# Mutating a nanobody against a gene transfer agent family protein

The starting design is a nanobody directed at a gene transfer agent family protein from Emcibacter.

Target sequence: MRGREVRLTLDGRERLCVPSFRAIIEIEERLGGLVGLASRAADGDIGLREVSVILWATMDERPVFEDLGQMVLSAGLVNVMAAVRDLLAICLTGGGEPVLPGKS

Starting nanobody: QVQLQESGGGLVQAGGSLRLSCAASGSSFSFYQFDWDRQAPGKQRELVATITSNGRTKYADSVKGRFTISRDNAKNTVYLQMNSLKPEDTAVYYCNAKDEADLSGSKDYWGQGTQVTVSS

Predicted starting complex, target first:
């Protein structure tokens, strides 16, 4: 299994996020289609709600949603954004090597 | 969209027990908070018990120690175990589901209710 999981530190502890099929469905139900969401994330056009939903839906030990949102605020939105982009990339590629046309 | 169906209500003598079930349809069960509420004739609806998506529970003071809320994510079902029942527990019991990520609080899903009657 290559690159199927993302780790980040929130609230002083390492957190594990895995974008399972169920997690992806929950993301899309709340935030819209995955391709469009990934495009907005690449453009920096997502905020605290989107970041929190993506992390929350993929987290293996899920806190109550509002607590997760507070943990993201405390960590700083900019500091968690790399993990969010990694998660979305895994969702789009299935964890393999991305095969992108000459630009993304 | 979630549809909820309660079952397990009925007539029971004081001191007895009942277990209510709330079967949820849809794929989002494990992401929802569930409440049990009740409404007796002529009274306002009151919150009885809450269980969060990660299993934390809260209870109304009137039922603490007698009622237990639980959930089975594999069966998409929430339960209310009611022990040491009293006539004042007589009410229609409702299951309620809330998406924890919907912080606006604009959408709740409710069941039709199940009657619990406790005779003295």
């Amino acid at each position: 299994m290559r690159g199927r999981e993302v780790r980040l530190t929130l609230d002083g502890r390492e957190r594990l996020c895995v974008p399972s099929f169920r997690a992806i469905i929950e993301i899309e139900e709340r935030l819209g289609g995955l391709v469009g969401l990934a495009s907005r994330a690449a453009d920096g056009d997502i905020g605290l709600r989107e970041v929190s939903v993506i992390l929350w839906a993929t987290m293996d030990e899920r806190p109550v949603f509002e607590d997760l949102g507070q943990m993201v605020l405390s960590a700083g939105l900019v500091n968690v954004m790399a993990a969010v982009r990694d998660l979305l990339a895994i969702c789009l590629t299935g964890g393999g090597e991305p095969v992108l046309p000459g630009k993304s | 969209q979630v549809q909820l169906q309660e079952s397990g209500g009925g007539l029971v003598q004081a001191g007895g027990s009942l277990r209510l079930s709330c079967a949820a349809s849809g794929s989002s069960f494990s992401f929802y908070q569930f409440d049990w509420d009740r409404q007796a004739p002529g009274k306002q609806r009151e919150l009885v018990a809450t269980i969060t998506s990660n299993g934390r529970t809260k209870y109304a003071d009137s039922v603490k120690g007698r009622f237990t809320i639980s959930r089975d994510n594999a069966k998409n079902t929430v339960y209310l175990q009611m022990n040491s029942l009293k006539p004042e527990d007589t009410a229609v019991y409702y299951c309620n589901a809330k998406d924890e990520a919907d912080l606006s609080g604009s959408k709740d899903y409710w069941g039709q209710g199940t009657q619990v009657t406790v005779s003295s």

All structures and outcomes here are computed, not measured. Residues are numbered sequentially along each chain, not by an antibody scheme.

The nanobody sits on a largely helical surface. In CDR1, F31 lies against target R22, E26, W56, A57 and R62, while S28 and the S27 backbone hydrogen-bond to target E26 and R22, respectively. In CDR2, T52 meets target V64 and R56 pairs with target D67. In CDR3, D99 pairs with target R30, and E100, A101 and L103 gather around target W56 and F65.

Mutant 1. K107→E reverses the charge of a CDR3 residue with no lasting target contact. With it in place, the target is predicted to be engaged far worse than by the starting design. No reliable pose emerges, and direct contacts do not explain the loss.

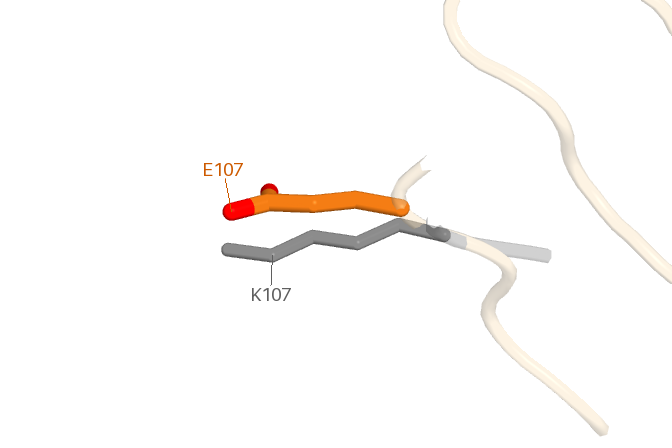
K107→E, with no target residue near enough to draw; close-ups show old side chains in gray, new ones in orange and target residues in blue. The close-ups each come from a single predicted structure, whose polar contacts are dashed; the text counts only contacts that most of the models share.

Mutant 2. F31→W enlarges the CDR1 ring lying among target R22, E26, W56, A57 and R62. Under this mutation, predicted affinity goes down sharply. The nanobody cannot be placed with confidence, perhaps because an indole is too large for the site.

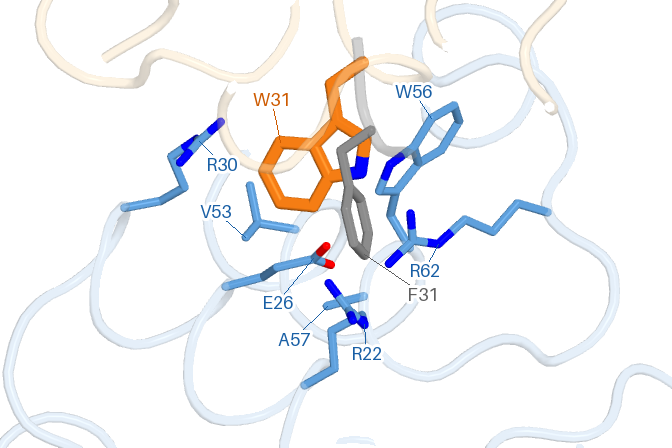
F31→W among target R22, E26, W56, A57 and R62.

Mutant 3. In CDR1, S28→A removes a hydroxyl bonded to target E26, and S30→F replaces a serine that grazes target R62. Predicted binding after these mutations is reduced. A28 only brushes E26, while F30 rests against target R22, E26 and R62 and bonds to E26 through its backbone. Binder S53, N54 and N73 gain hydrogen bonds, but S27, T52 and the salt-bridging R56 lose their interactions, apparently a poor trade.

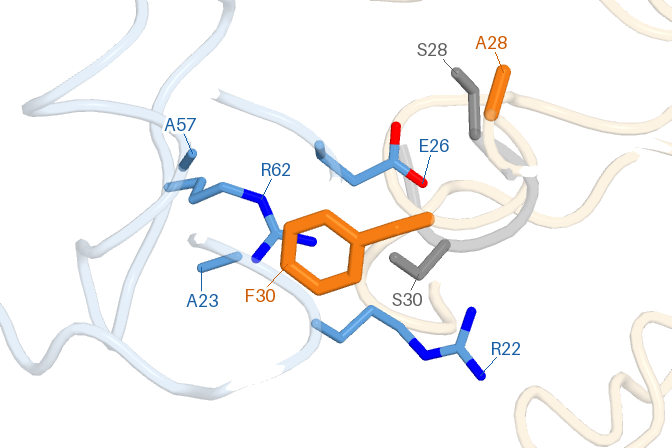
S28→A and S30→F near target R22, E26 and R62, with the old binder laid onto the new pose.

Mutant 4. L103→Y changes a CDR3 leucine resting on target F65. Per the model, binding moves upward, and this becomes the running best. Y103 still meets F65, plausibly benefiting from contact between aromatic rings. Binder E100 now reaches target V64, while F31 leaves target R22.

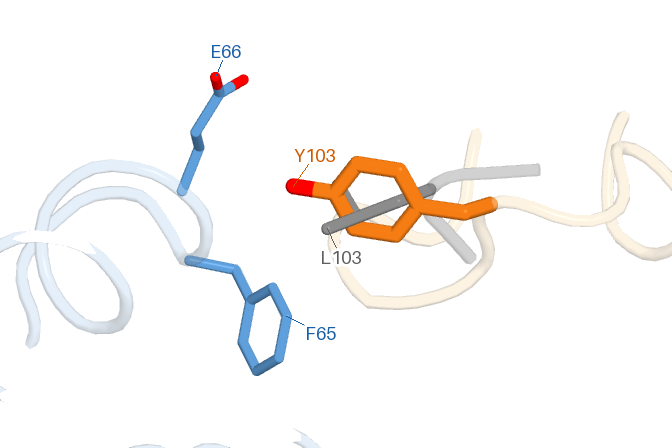
L103→Y beside target F65 and E66.

Mutant 5. A101→P, S106→R and D108→S alter CDR3. A101 touches target W56 and F65, while the other two make no steady contact. Binding is expected to decrease greatly relative to the running best. P101 keeps both partners, R106 and S108 find none, and binder E100 loses target V64. Such small contact changes hardly explain the drop.

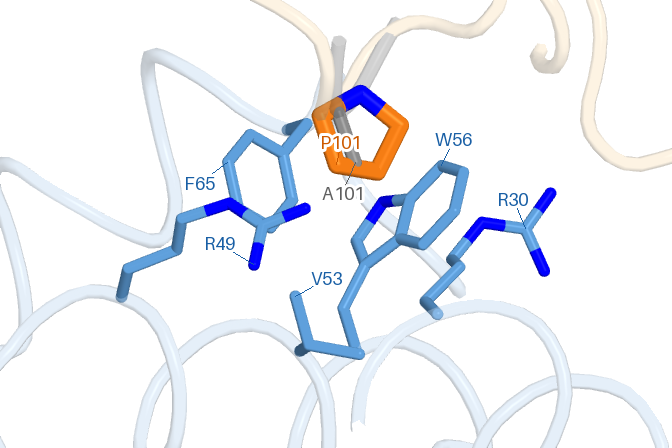
A101→P near target V53, W56 and F65.

Mutant 6. T52→A shortens the CDR2 residue on target V64, D99→W replaces the salt-bridge partner of target R30, and A101→P stiffens CDR3 beside target W56 and F65. In terms of predicted binding, this is an improvement, and all three are carried forward. W99 lies against target R30 and V53 and hydrogen-bonds to E26. P101 adds target V53, A52 only skims V64, and binder F31 gains target R22 and A23. Broader nonpolar contact may outweigh the lost salt bridge, though no mutation can be credited alone.

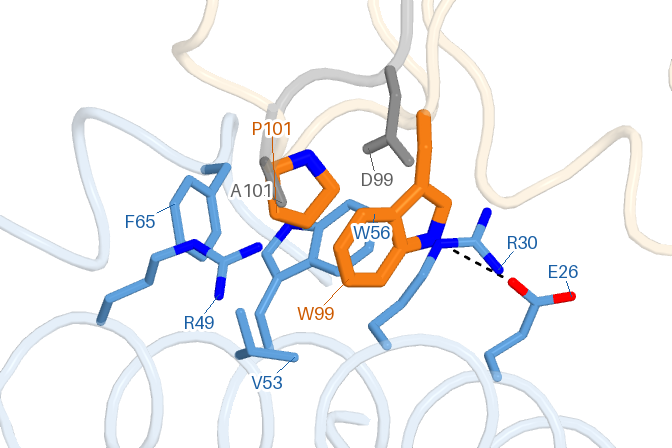
D99→W and A101→P with target E26, R30, V53, W56 and F65.

Mutant 7. S30→F changes a serine whose backbone now bonds to target R62. Y103→L reverts a tyrosine that by now touches target F65 and E66 and hydrogen-bonds to the latter. With both in place, the target is predicted to be engaged better, making this the running best. F30 lies against target R22 and R62, binder S53 gains a bond to R62, and L103 keeps F65. Since leucine fared worse than tyrosine earlier, the gain probably comes from F30, whose ring suits the flat faces of arginines.

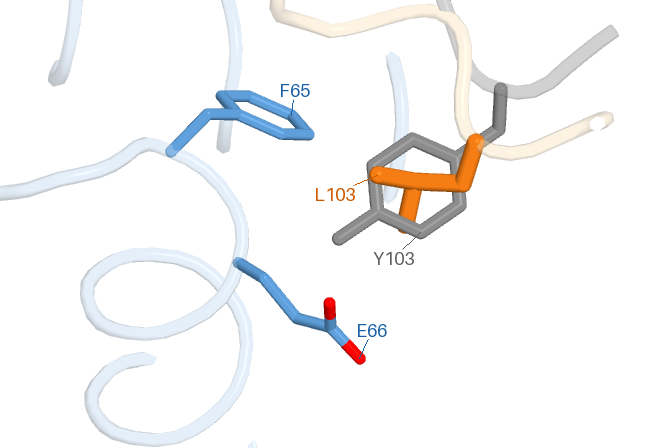
Y103→L beside target F65 and E66.

Mutant 8. N54→W replaces a CDR2 residue bonded to the target R62 backbone, while P101→M and L103→N replace residues that together cover target V53, W56 and F65. Under these mutations, computed affinity falls steeply. No dependable pose results, and added bulk, a looser loop or polarity beside F65 could each contribute.

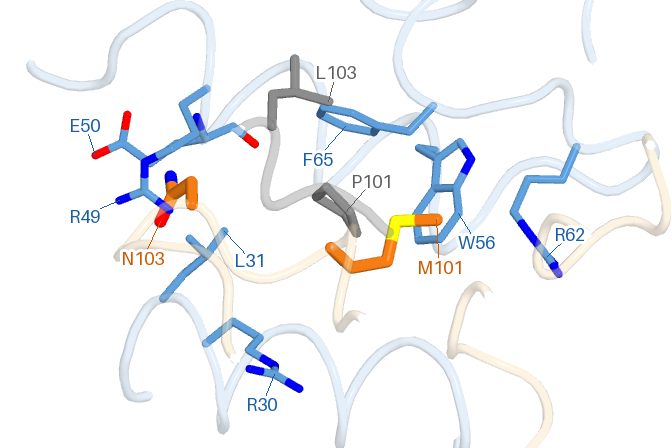
P101→M and L103→N near target W56 and F65, laid onto the earlier design's pose.

Mutant 9. F31→L removes the ring lodged among target R22, A23, E26, W56, A57 and R62, and L103→A trims the contact with target F65. Modelled binding afterward is greatly reduced. The nanobody's placement is uncertain, possibly because hydrophobic contacts in CDR1 and CDR3 shrink together.

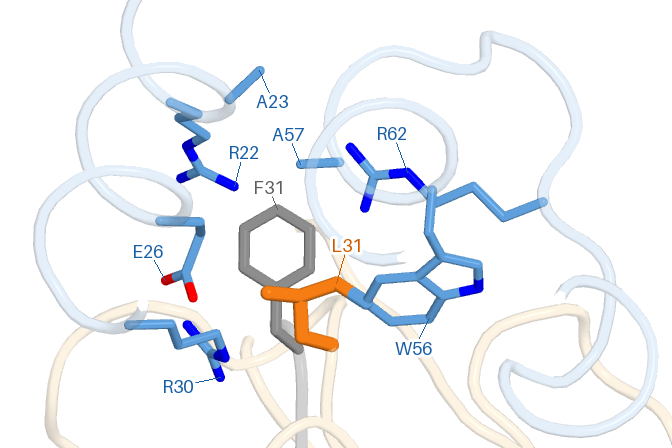
F31→L among target R22, A23, E26, W56, A57 and R62.

Mutant 10. Y32→T shortens a CDR1 residue hydrogen-bonded to target R30, and L103→K puts a charge where leucine meets target F65. Per the model, binding moves far downward. There is no trustworthy pose. Threonine probably cannot reach R30, and lysine may cover F65 less well.

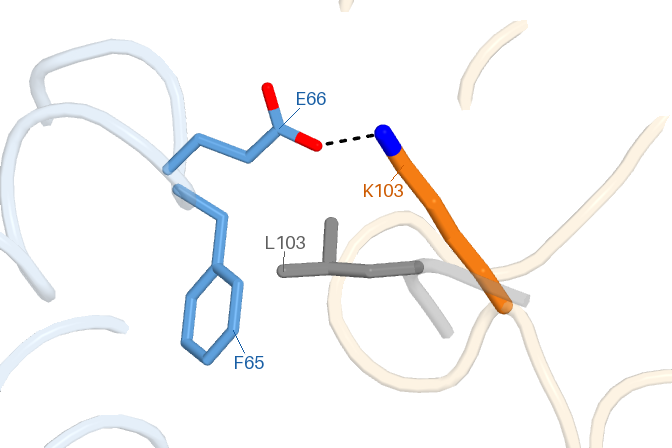
L103→K beside target F65 and E66.

Mutant 11. F30→W enlarges the ring on target R22 and R62, and W99→D removes the indole contacting target E26, R30 and V53. Binding is expected to decrease steeply. W30 keeps both arginines and adds E26, and D99 restores the R30 salt bridge. However, binder F31 trades target R22 and A23 for R30, and Y32 loses its hydrogen bond. The ion pair seems not to make up for the indole, although W30 may also disturb its neighbours.

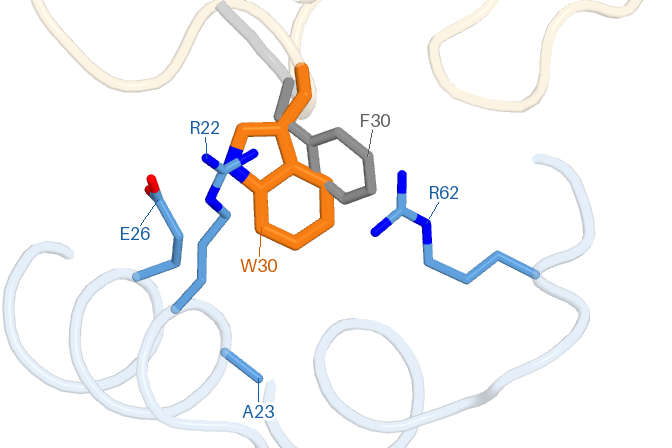
F30→W with target R22, A23, E26 and R62.

Mutant 12. S53→Y, N54→Q and R56→G remodel CDR2, where S53 and N54 bond to target R62, and R56 touches target V64 and pairs with D67. In terms of predicted binding, this is a long step backward. No pose is well supported. Glycine cannot keep the salt bridge, and the larger residues may fit poorly around R62.

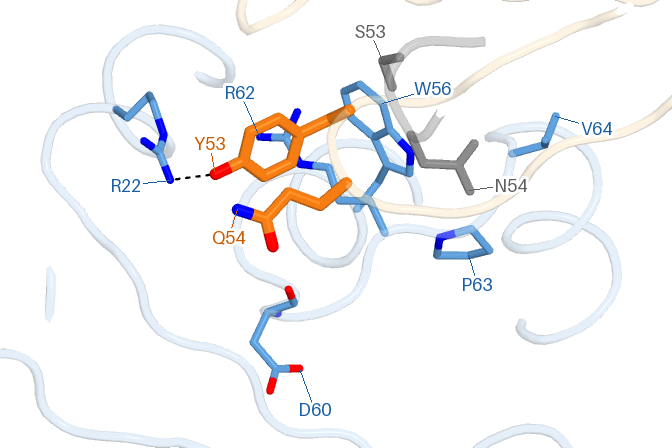
S53→Y and N54→Q near target R62, P63 and V64.

Mutant 13. F30→V and F31→L make two CDR1 residues aliphatic. Both rings touch target R22 and R62, and F31 also meets target A23, E26, W56 and A57. With these mutations in place, the model has the target engaged worse than by the running best. V30 merely grazes R62, L31 loses R22 and A23, and binder W99 no longer bonds to E26. The smaller side chains appear to underfill the site.

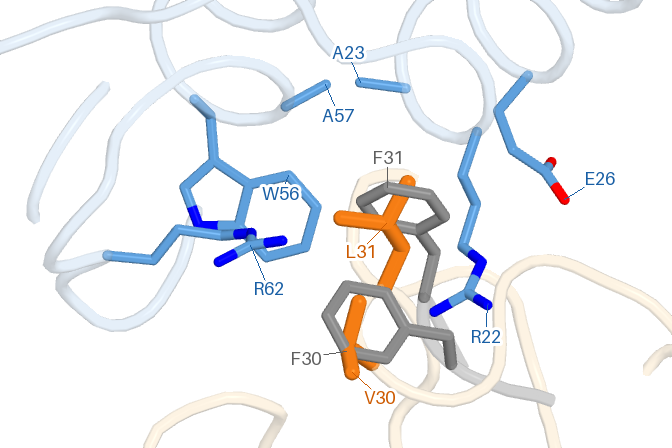
F30→V and F31→L among target R22, E26, W56 and R62.

Mutant 14. F30→M replaces the ring on target R22 and R62, while Y32→G and S53→N change the hydrogen-bond partners of target R30 and R62, respectively. Under these mutations, predicted affinity drops heavily. The complex has no reliable arrangement, perhaps reflecting lost bonds and a more flexible CDR1.

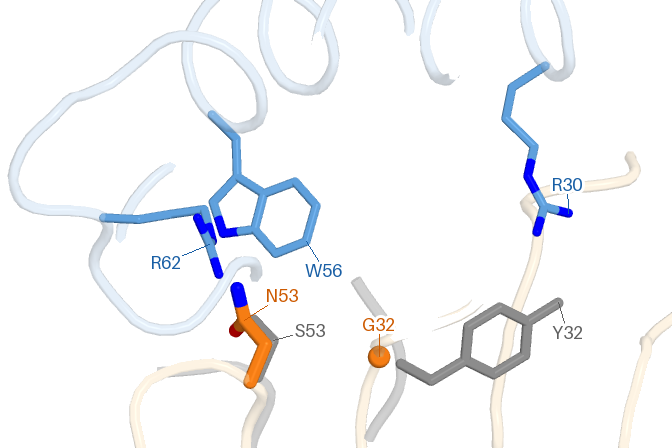
Y32→G and S53→N near target R30, W56 and R62, laid onto the earlier design's pose.

Mutant 15. W99→Q and P101→L change the CDR3 pair spanning target E26, R30, V53, W56 and F65. Computed binding after this is much reduced. No convincing pose is found. Glutamine can donate a hydrogen bond but lacks the indole's broad face, and leucine may not hold the loop as proline does.

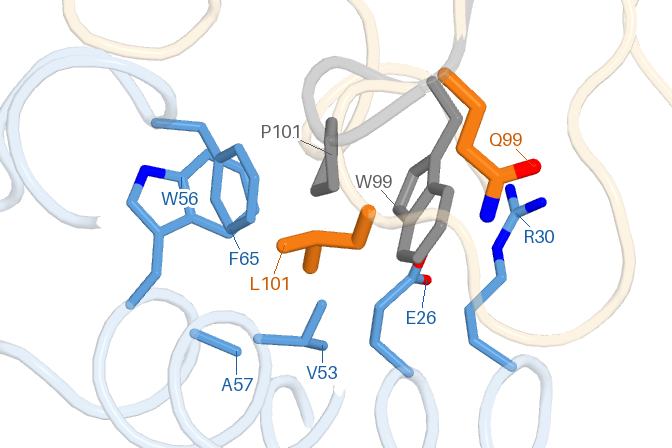
W99→Q and P101→L near target E26, R30, V53 and W56, laid onto the earlier design's pose.

Mutant 16. F30→W and W99→D, at the contacts with target R22, R62, E26, R30 and V53, now come with P101→F beside target V53, W56 and F65. Binding is expected to fall far below that of the running best. Unlike mutant 11, this one has no credible pose, suggesting that phenylalanine fits poorly at 101.

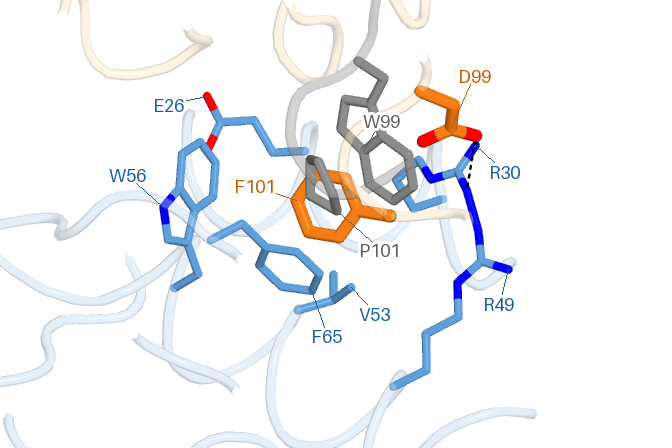
W99→D and P101→F with target R30, V53, W56 and F65.

Mutant 17. F31→Y adds a hydroxyl to the ring enclosed by target A23, W56, A57 and their neighbours, and N54→P removes the amide bonded to the target R62 backbone. Per the model, binding moves sharply downward. The pose is left unresolved, with a buried hydroxyl or a distorted CDR2 as possible causes.

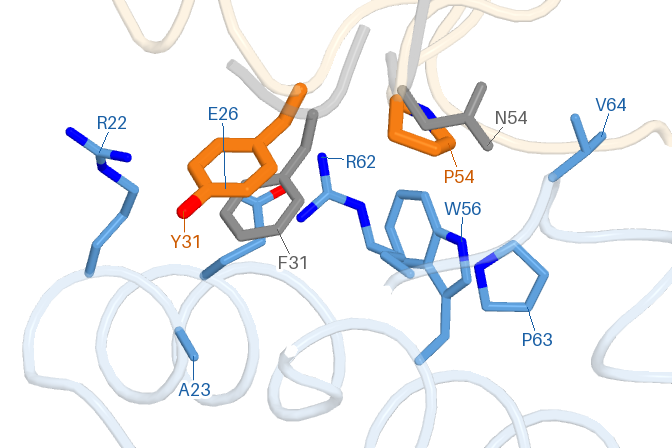
F31→Y and N54→P near target A23, W56 and R62, laid onto the earlier design's pose.

Mutant 18. S53→N lengthens the CDR2 side chain hydrogen-bonded to target R62. In terms of predicted binding, it is a large step backward. N53 makes no lasting contact, the pose shifts, and binder F31 loses target A23. Polarity alone seems insufficient here, as the bond probably depends on serine's short reach.

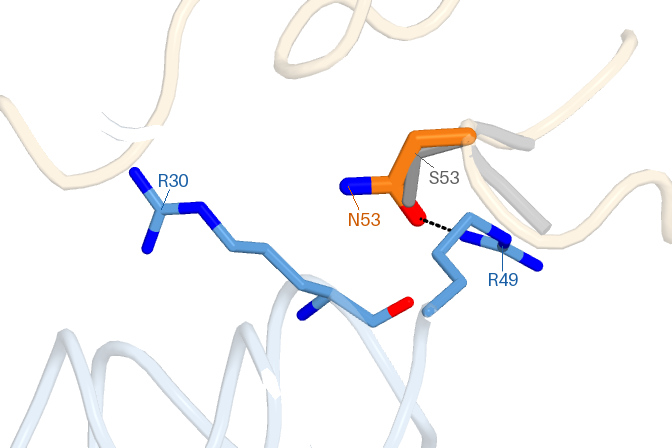
S53→N with target R30 and R49, the old binder laid onto the new pose.

The best design overall is mutant 7, which carries S30→F, T52→A, D99→W and A101→P. Its interface is modelled with confidence, and it is predicted to bind far better than the start.

Final nanobody: QVQLQESGGGLVQAGGSLRLSCAASGSSFFFYQFDWDRQAPGKQRELVATIASNGRTKYADSVKGRFTISRDNAKNTVYLQMNSLKPEDTAVYYCNAKWEPDLSGSKDYWGQGTQVTVSS

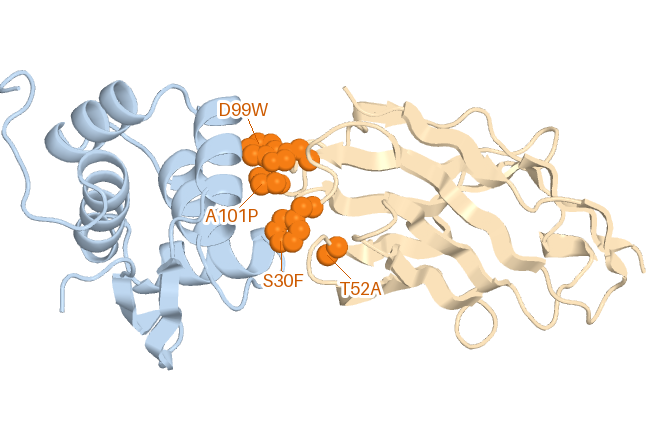
The whole final complex, with the target pale blue, the binder pale orange and side chains that differ from the start as orange spheres.

For this target, the predictions favor closely fitted rings bordered by polar contacts. In CDR1, they favor phenylalanine at 31 between target A23, W56 and A57, another at 30 against target R22 and R62, and Y32 bonded to target R30. In CDR3, they favor W99 with P101 across target R30, V53 and W56, retain E100 at the target F65 backbone, and accept leucine or tyrosine at 103, with tyrosine ahead in the only direct comparison. In CDR2, they favor a small serine at 53 and N54 at target R62, with R56 paired to target D67.

The clearest things to avoid, each tested alone, are tryptophan at 31, asparagine at 53 and glutamate at 107. The predictions also disfavor combinations that shrink the CDR1 rings, replace W99 or P101, or leave a very small, amide or charged side chain at 103.